Interviewer: What is the starting design, and how does it sit on bacterial large ribosomal subunit protein bL17?

The target: MRHQKVGRKFGREKGQRRAFFKSLAAALVMHGKIKTTLPRAKSLRPYVERLVTYAKIGDKSLALRRVGAVLPKVASKKLVSVIAPKYEERKGGYTRVIKLGRRTGDAAHMAYIEFV

The starting nanobody: QVQLVETGGGLVQPGGSLRLSCTASGFTYKSGIDNWVRQAPGKGLEWLSSIFSGGGSTLYADSVKGRFTISRDNAKNTLYLQMNSLQPDDTAVYFCAKLALDPNYQLKEYWGQGTQVTVSS

Backbone model:
């Protein structure tokens, strides 16, 4: 709060991270790999891995209903029909986070998150 | 190069409606997620709605479901938020934001400057 007038971009950046969480998950599902900040990648990993687990349990219709509660229809279909079947025999560890060092500008720690 | 400009804000009475527009230019990416986000006085950012790839898939926050409708006109490269049944609690600066993925899988975030919406008697 003390720096809101001067540092408005900084306050917006904090809220941006929280505001986009579902969109980040959808982007990862749609593209298989994304580059983002390390804290975002670490937070995203358990969330997306739980969605893969939901997509593996039950029949396809039940899986679509479960993941469709939090992902848009296109991403839900890809998760259930394309991504989750690749991990039928795997019990977790569906993604990896690859540290990339700091980006220029704000020196944020960067990472890839991708499906294995 | 990507530039987002919001219009359509203003003063409206409770129960009224507004349509916000966000015109984008300078796109180099085919895929993207367009969002509406607001910030009420003294509060953090609140995500409201997203529209995905070609305009067929949408998500809404519970606080605005049934009252707000996100849409996109791809020919005009313009994002819309139709807001109905506005109440004083909807008073905020409204931002459009685009989340785009570049060819190196880096997520790029583009924000407009915001448009003020005030709901008051």
């Amino acid at each position: 709060m003390r720096h809101q007038k001067v540092g408005r971009k900084f306050g917006r950046e904090k809220g941006q991270r929280r505001a986009f969480f579902k969109s980040l998950a959808a982007a990862l599902v749609m593209h298989g790999k994304i580059k983002t900040t390390l804290p975002r990648a670490k937070s995203l990993r358990p969330y997306v891995e739980r969605l893969v687990t939901y997509a593996k349990i039950g029949d396809k219709s039940l899986a679509l209903r479960r993941v469709g509660a939090v992902l848009p229809k296109v991403a839900s279909k890809k998760l259930v029909s394309v991504i989750a079947p690749k991990y039928e025999e795997r019990k977790g560890g569906y993604t990896r986070v690859i540290k990339l060092g700091r980006r220029t500008g704000d020196a944020a720690h960067m990472a890839y998150i991708e499906f294995v | 190069q990507v530039q987002l400009v919001e219009t359509g804000g203003g003063l409206v009475q409770p129960g009224g409606s507004l349509r916000l527009s966000c015109t984008a230019s300078g796109f180099t990416y085919k895929s993207g997620i367009d969002n509406w986000v607001r910030q009420a006085p003294g509060k953090g950012l609140e995500w409201l709605s997203s529209i995905f790839s070609g305009g067929g898939s949408t998500l809404y926050a519970d606080s605005v479901k049934g009252r707000f409708t996100i849409s996109r006109d791809n020919a005009k490269n313009t994002l819309y938020l139709q807001m109905n049944s506005l109440q004083p609690d909807d008073t905020a600066v409204y931002f459009c934001a685009k989340l785009a993925l570049d060819p190196n899988y880096q997520l790029k975030e583009y924000w407009g400057q915001g448009t003020q919406v005030t709901v008051s008697s």

Designer: Every structure and outcome here is a computed prediction, not a measurement. Numbering is sequential along each chain rather than by antibody convention.

Binder N35, A97, E109 and W111 gather around target F20, on a helix. The binder's CDR2 loop rests against target A26, L71 and P72. Its CDR3 loop follows a target strand, with binder Y105 and L107 making backbone hydrogen bonds to target K35.

Interviewer: Binder F52 touches target A26 and P72, binder S57 grazes target P72 to V74, and binder Y105 lies against target K33 and I34. Does F52→S/S57→T/Y105→F hold on as well?

Designer: No, it is predicted to hold less well. It has no reliable pose, so lost aromatic packing at 52 is only a guess at the cause.

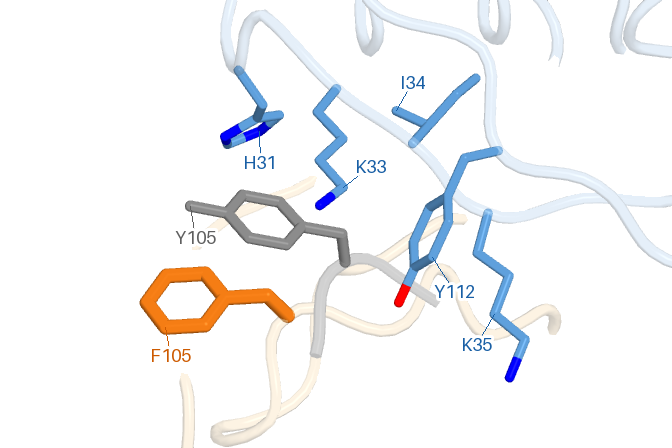
Y105→F laid onto the earlier pose near target K33, I34 and K35, with the old side chain gray, the new orange and target residues blue. Dashes in these pictures mark polar contacts in a single prediction; the text counts only contacts that most of the models share.

Interviewer: Binder L101 touches target H31 and I34, and binder E109 forms a salt bridge with target R40. Is L101→H/E109→D a gain or a loss?

Designer: A predicted loss, with no dependable pose. The shorter aspartate might struggle to reach the arginine.

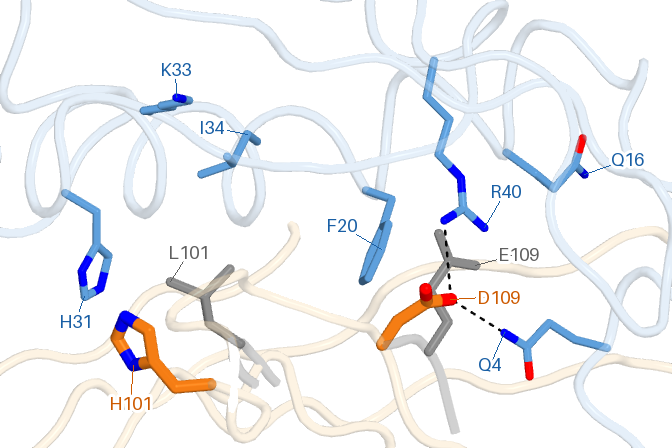
L101→H/E109→D with target F20, H31, I34 and R40.

Interviewer: Does S57→R/L101→F, replacing that grazing serine and the same leucine, weaken or strengthen the grip?

Designer: It weakens the modelled grip. Placement is uncertain, though either larger side chain could crowd the interface.

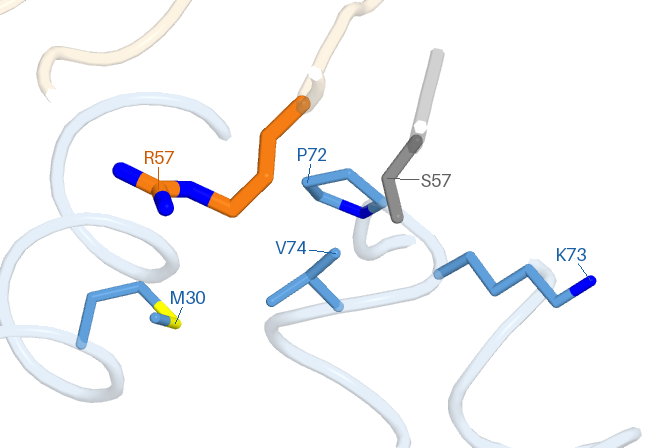
S57→R with target M30, P72, K73 and V74.

Interviewer: Binder L99 rests on target S23. Changing it along with the serine, is S57→P/L99→Q stickier?

Designer: No, it is predicted to be less sticky, and its pose is unresolved. Proline may distort CDR2, or glutamine may be too polar.

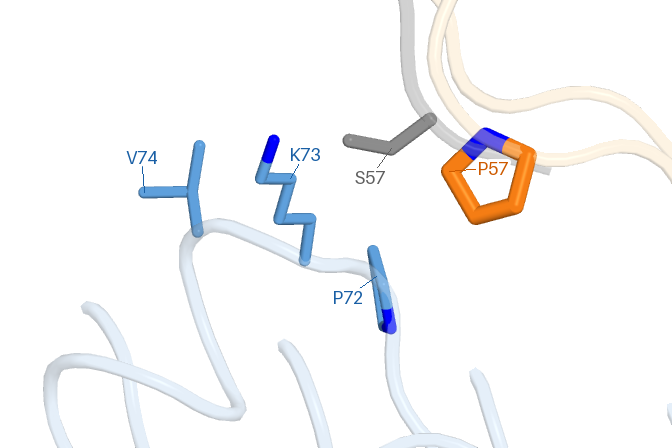
S57→P with target P72, K73 and V74.

Interviewer: Binder I33 also touches target S23. Does I33→N/L101→N at least match the starting design?

Designer: No, it is expected to fall short, so the start remains the best design so far. No trustworthy pose emerges, but both mutations give up hydrophobic surface.

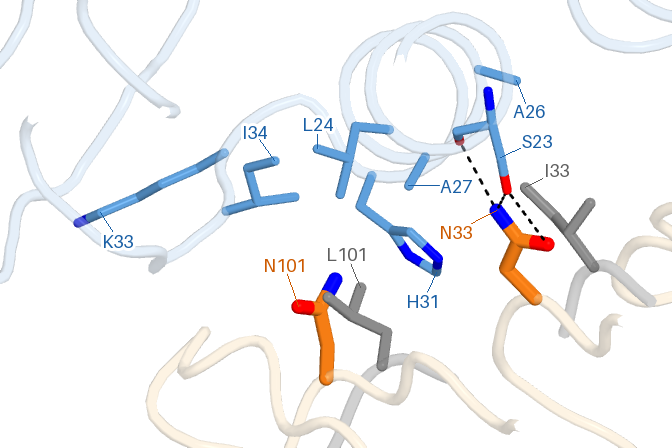
I33→N/L101→N with target S23, H31 and I34.

Interviewer: Binder G55 has no steady contact, while L101 meets target H31 and I34. What is the expected effect of G55→D/L101→V?

Designer: It is expected to enhance binding greatly, and both mutations carry forward. Binder D55 nestles against target V74 and hydrogen-bonds to its backbone, while valine keeps the leucine's partners. Binder S57 also settles onto target P72, and binder L107 onto target T36. Anchoring CDR2 plausibly helps, though neither mutation is tested alone.

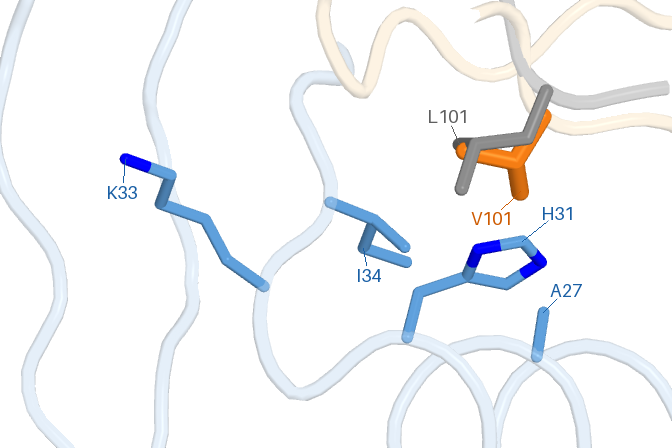
L101→V with target A27, H31, K33 and I34.

Interviewer: Binder G54 lacks a steady partner, and Q106 touches target K35 and bonds to its backbone. Does G54→I/Q106→E hold on as well?

Designer: Yes, and better in the prediction, so both stay. Binder E106 remains against target K35 and forms a salt bridge with target R103, while binder I54 brushes target M30 and V74. An acid probably suits that basic patch, though the isoleucine may contribute.

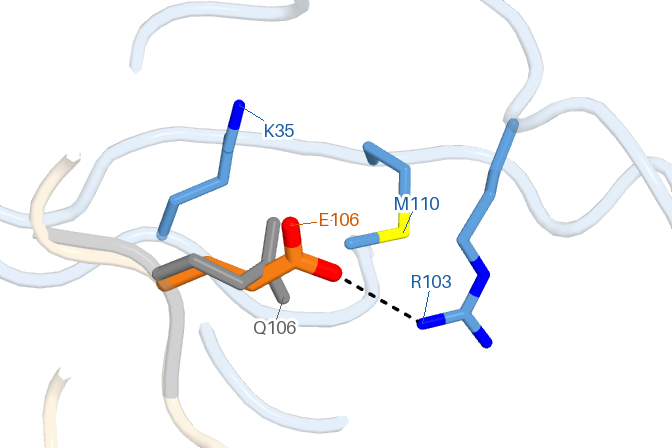
Q106→E with target K35, R103 and M110.

Interviewer: S53→G/I54→G removes that light touch and a serine with no steady contact. Gain or loss?

Designer: A computed loss. Neither glycine engages the target, and binder D55 and S57 lose hydrogen bonds to the backbone of target K73. The loop may become too flexible.

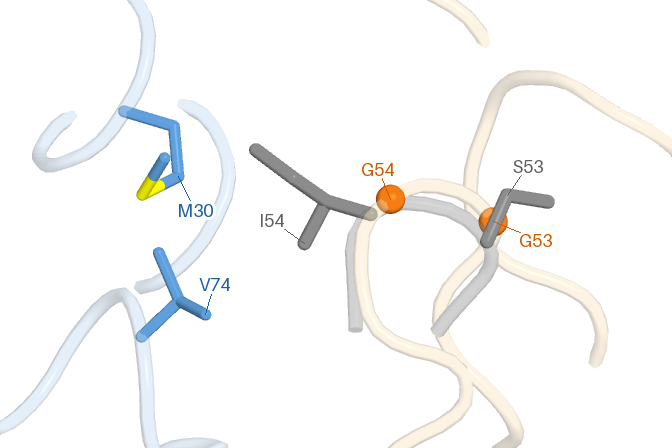
S53→G/I54→G with target M30 and V74.

Interviewer: Binder F52 and S57 both meet target P72, while binder N104 skims target K35 and Y112. What does F52→I/S57→V/N104→Y do to the grip?

Designer: It is predicted to weaken it sharply. No reliable pose shows why, although valine lacks the serine's hydroxyl for hydrogen bonding.

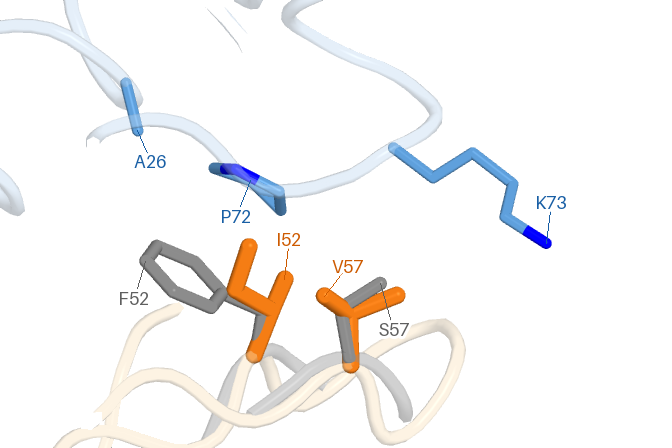
F52→I/S57→V laid onto the earlier pose, with target A26, P72 and K73.

Interviewer: Binder L99 now touches target F20, binder V101 meets target H31, and binder E109 pairs with target R40. Is L99→F/V101→W/E109→L stickier?

Designer: No, far less sticky as modelled. Binder F99 reaches target F20, S23 and L24, and the tryptophan still meets target H31. Leucine touches target R40 without the salt bridge. Lost charge pairing or excess bulk may outweigh the added packing.

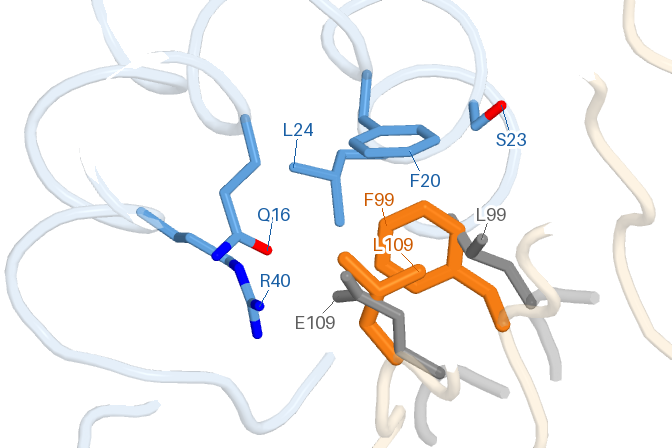
L99→F/E109→L with target F20, S23, L24 and R40.

Interviewer: Binder A97 touches target F20, and binder Y105 lies on target H31 and K33. Does A97→F/Y105→L match the best design so far?

Designer: No, the prediction falls short. Binder F97 adds target F10, but binder N35 and V37 lose target F20. Binder L105 keeps the backbone bond yet loses target H31. The new ring may displace its neighbours, and leucine may cover less than tyrosine.

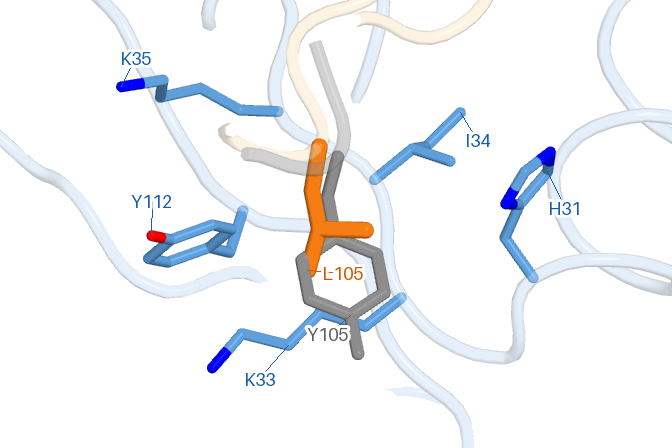
Y105→L with target H31, K33 and K35.

Interviewer: Binder S57 bonds to the backbone of target K73, and binder N104 hardly reaches the target. What should S57→Q/N104→Y do?

Designer: It is expected to diminish binding greatly. The tyrosine remains peripheral. Glutamine still touches target P72, but both it and binder D55 lack the bond to target K73. That suggests small serine fits best, although N104→Y could share the blame.

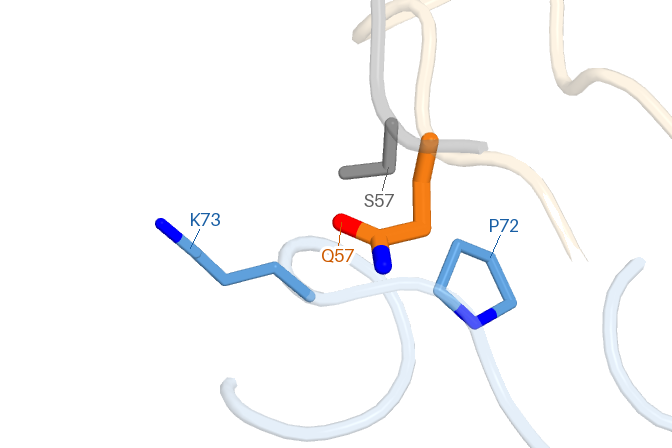
S57→Q with target P72 and K73.

Interviewer: Binder S31 has no steady contact, and L99 leans on target F20. Does S31→G/L99→I hold on as well?

Designer: Yes, about as well in the prediction, but it is not carried forward. Glycine stays out of contact and isoleucine still meets target F20, apparently an equivalent hydrophobic partner.

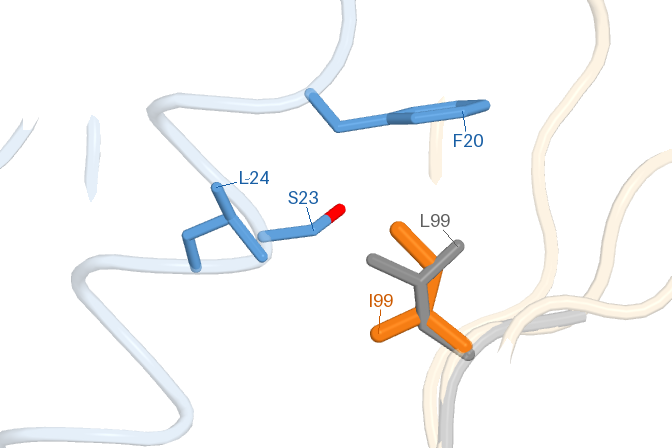
L99→I with target F20, S23 and L24.

Interviewer: Binder N35 hydrogen-bonds to target S23, binder L59 touches target V70 and L71, and binder Y105 covers target H31 and K33. Is N35→L/L59→V/Y105→E a gain or a loss?

Designer: A large predicted loss. Glutamate gains a salt bridge to target K33 but leaves target H31. Leucine drops the hydrogen bond, and valine only grazes target A69. The new charge pair seemingly cannot repay those losses.

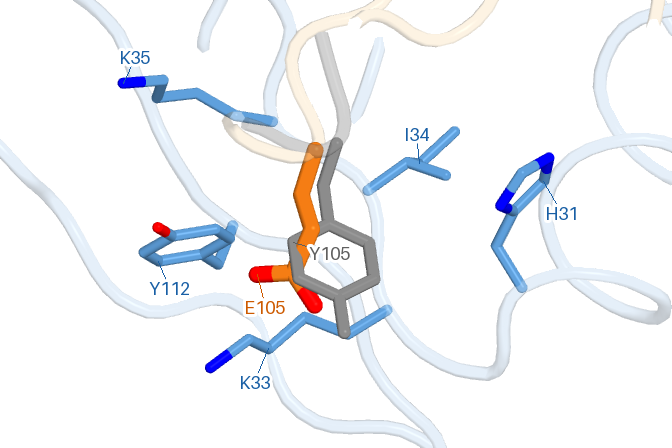
Y105→E with target H31, K33 and K35.

Interviewer: Binder S31, G32 and P103 all lack steady target contacts. Does S31→N/G32→Y/P103→K weaken or strengthen the grip?

Designer: It strengthens the predicted grip, and all three carry forward. None of the new residues steadily touches the target, so the contacts do not explain the gain.

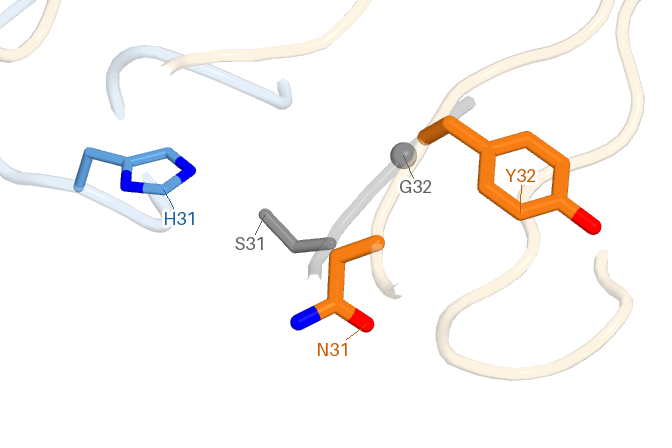
S31→N/G32→Y with target H31.

Interviewer: Binder F52 spans target A26 and P72, and binder I54 now rests on target V74. Is F52→L/I54→F stickier?

Designer: No, it is computed to be less sticky. Binder L52 keeps only target P72. Binder F54 still meets target V74, but binder D55 loses its bonds to the target backbone. Either mutation may shift CDR2.

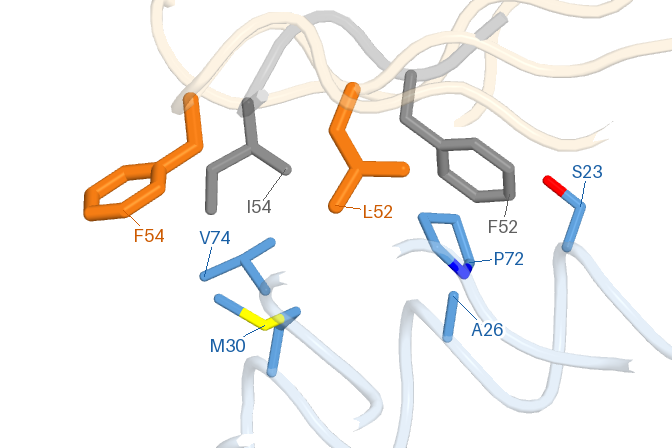
F52→L/I54→F with target A26, P72 and V74.

Interviewer: Which design ranks best overall?

Designer: The one carrying S31→N/G32→Y/G54→I/G55→D/L101→V/P103→K/Q106→E. It is predicted to bind far better than the start, with a confidently modelled interface.

Its sequence: QVQLVETGGGLVQPGGSLRLSCTASGFTYKNYIDNWVRQAPGKGLEWLSSIFSIDGSTLYADSVKGRFTISRDNAKNTLYLQMNSLQPDDTAVYFCAKLAVDKNYELKEYWGQGTQVTVSS

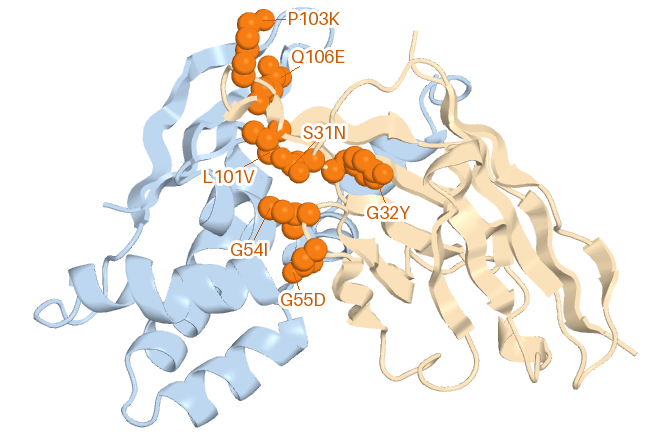
The final complex, with the target pale blue, the binder pale orange and side chains that differ from the start as orange spheres.

Interviewer: What does this target want from a binder?

Designer: The predictions favor hydrophobic packing around target F20 from binder V37, a small A97, leucine or isoleucine at 99, and W111, with binder N35 bonding to target S23.

In CDR2, they favor aromatic F52 and aliphatic I54 and L59, with D55 and S57 bonding to the target backbone around K73. In CDR3, they favor compact V101, backbone pairing through Y105 and L107, and acids at 106 and 109 facing target R103 and R40.

They lean against replacing binder F52, S57 or Y105, enlarging 97 or 101, or shortening or neutralizing E109. Because the mutations come in groups, each single-position preference remains an inference.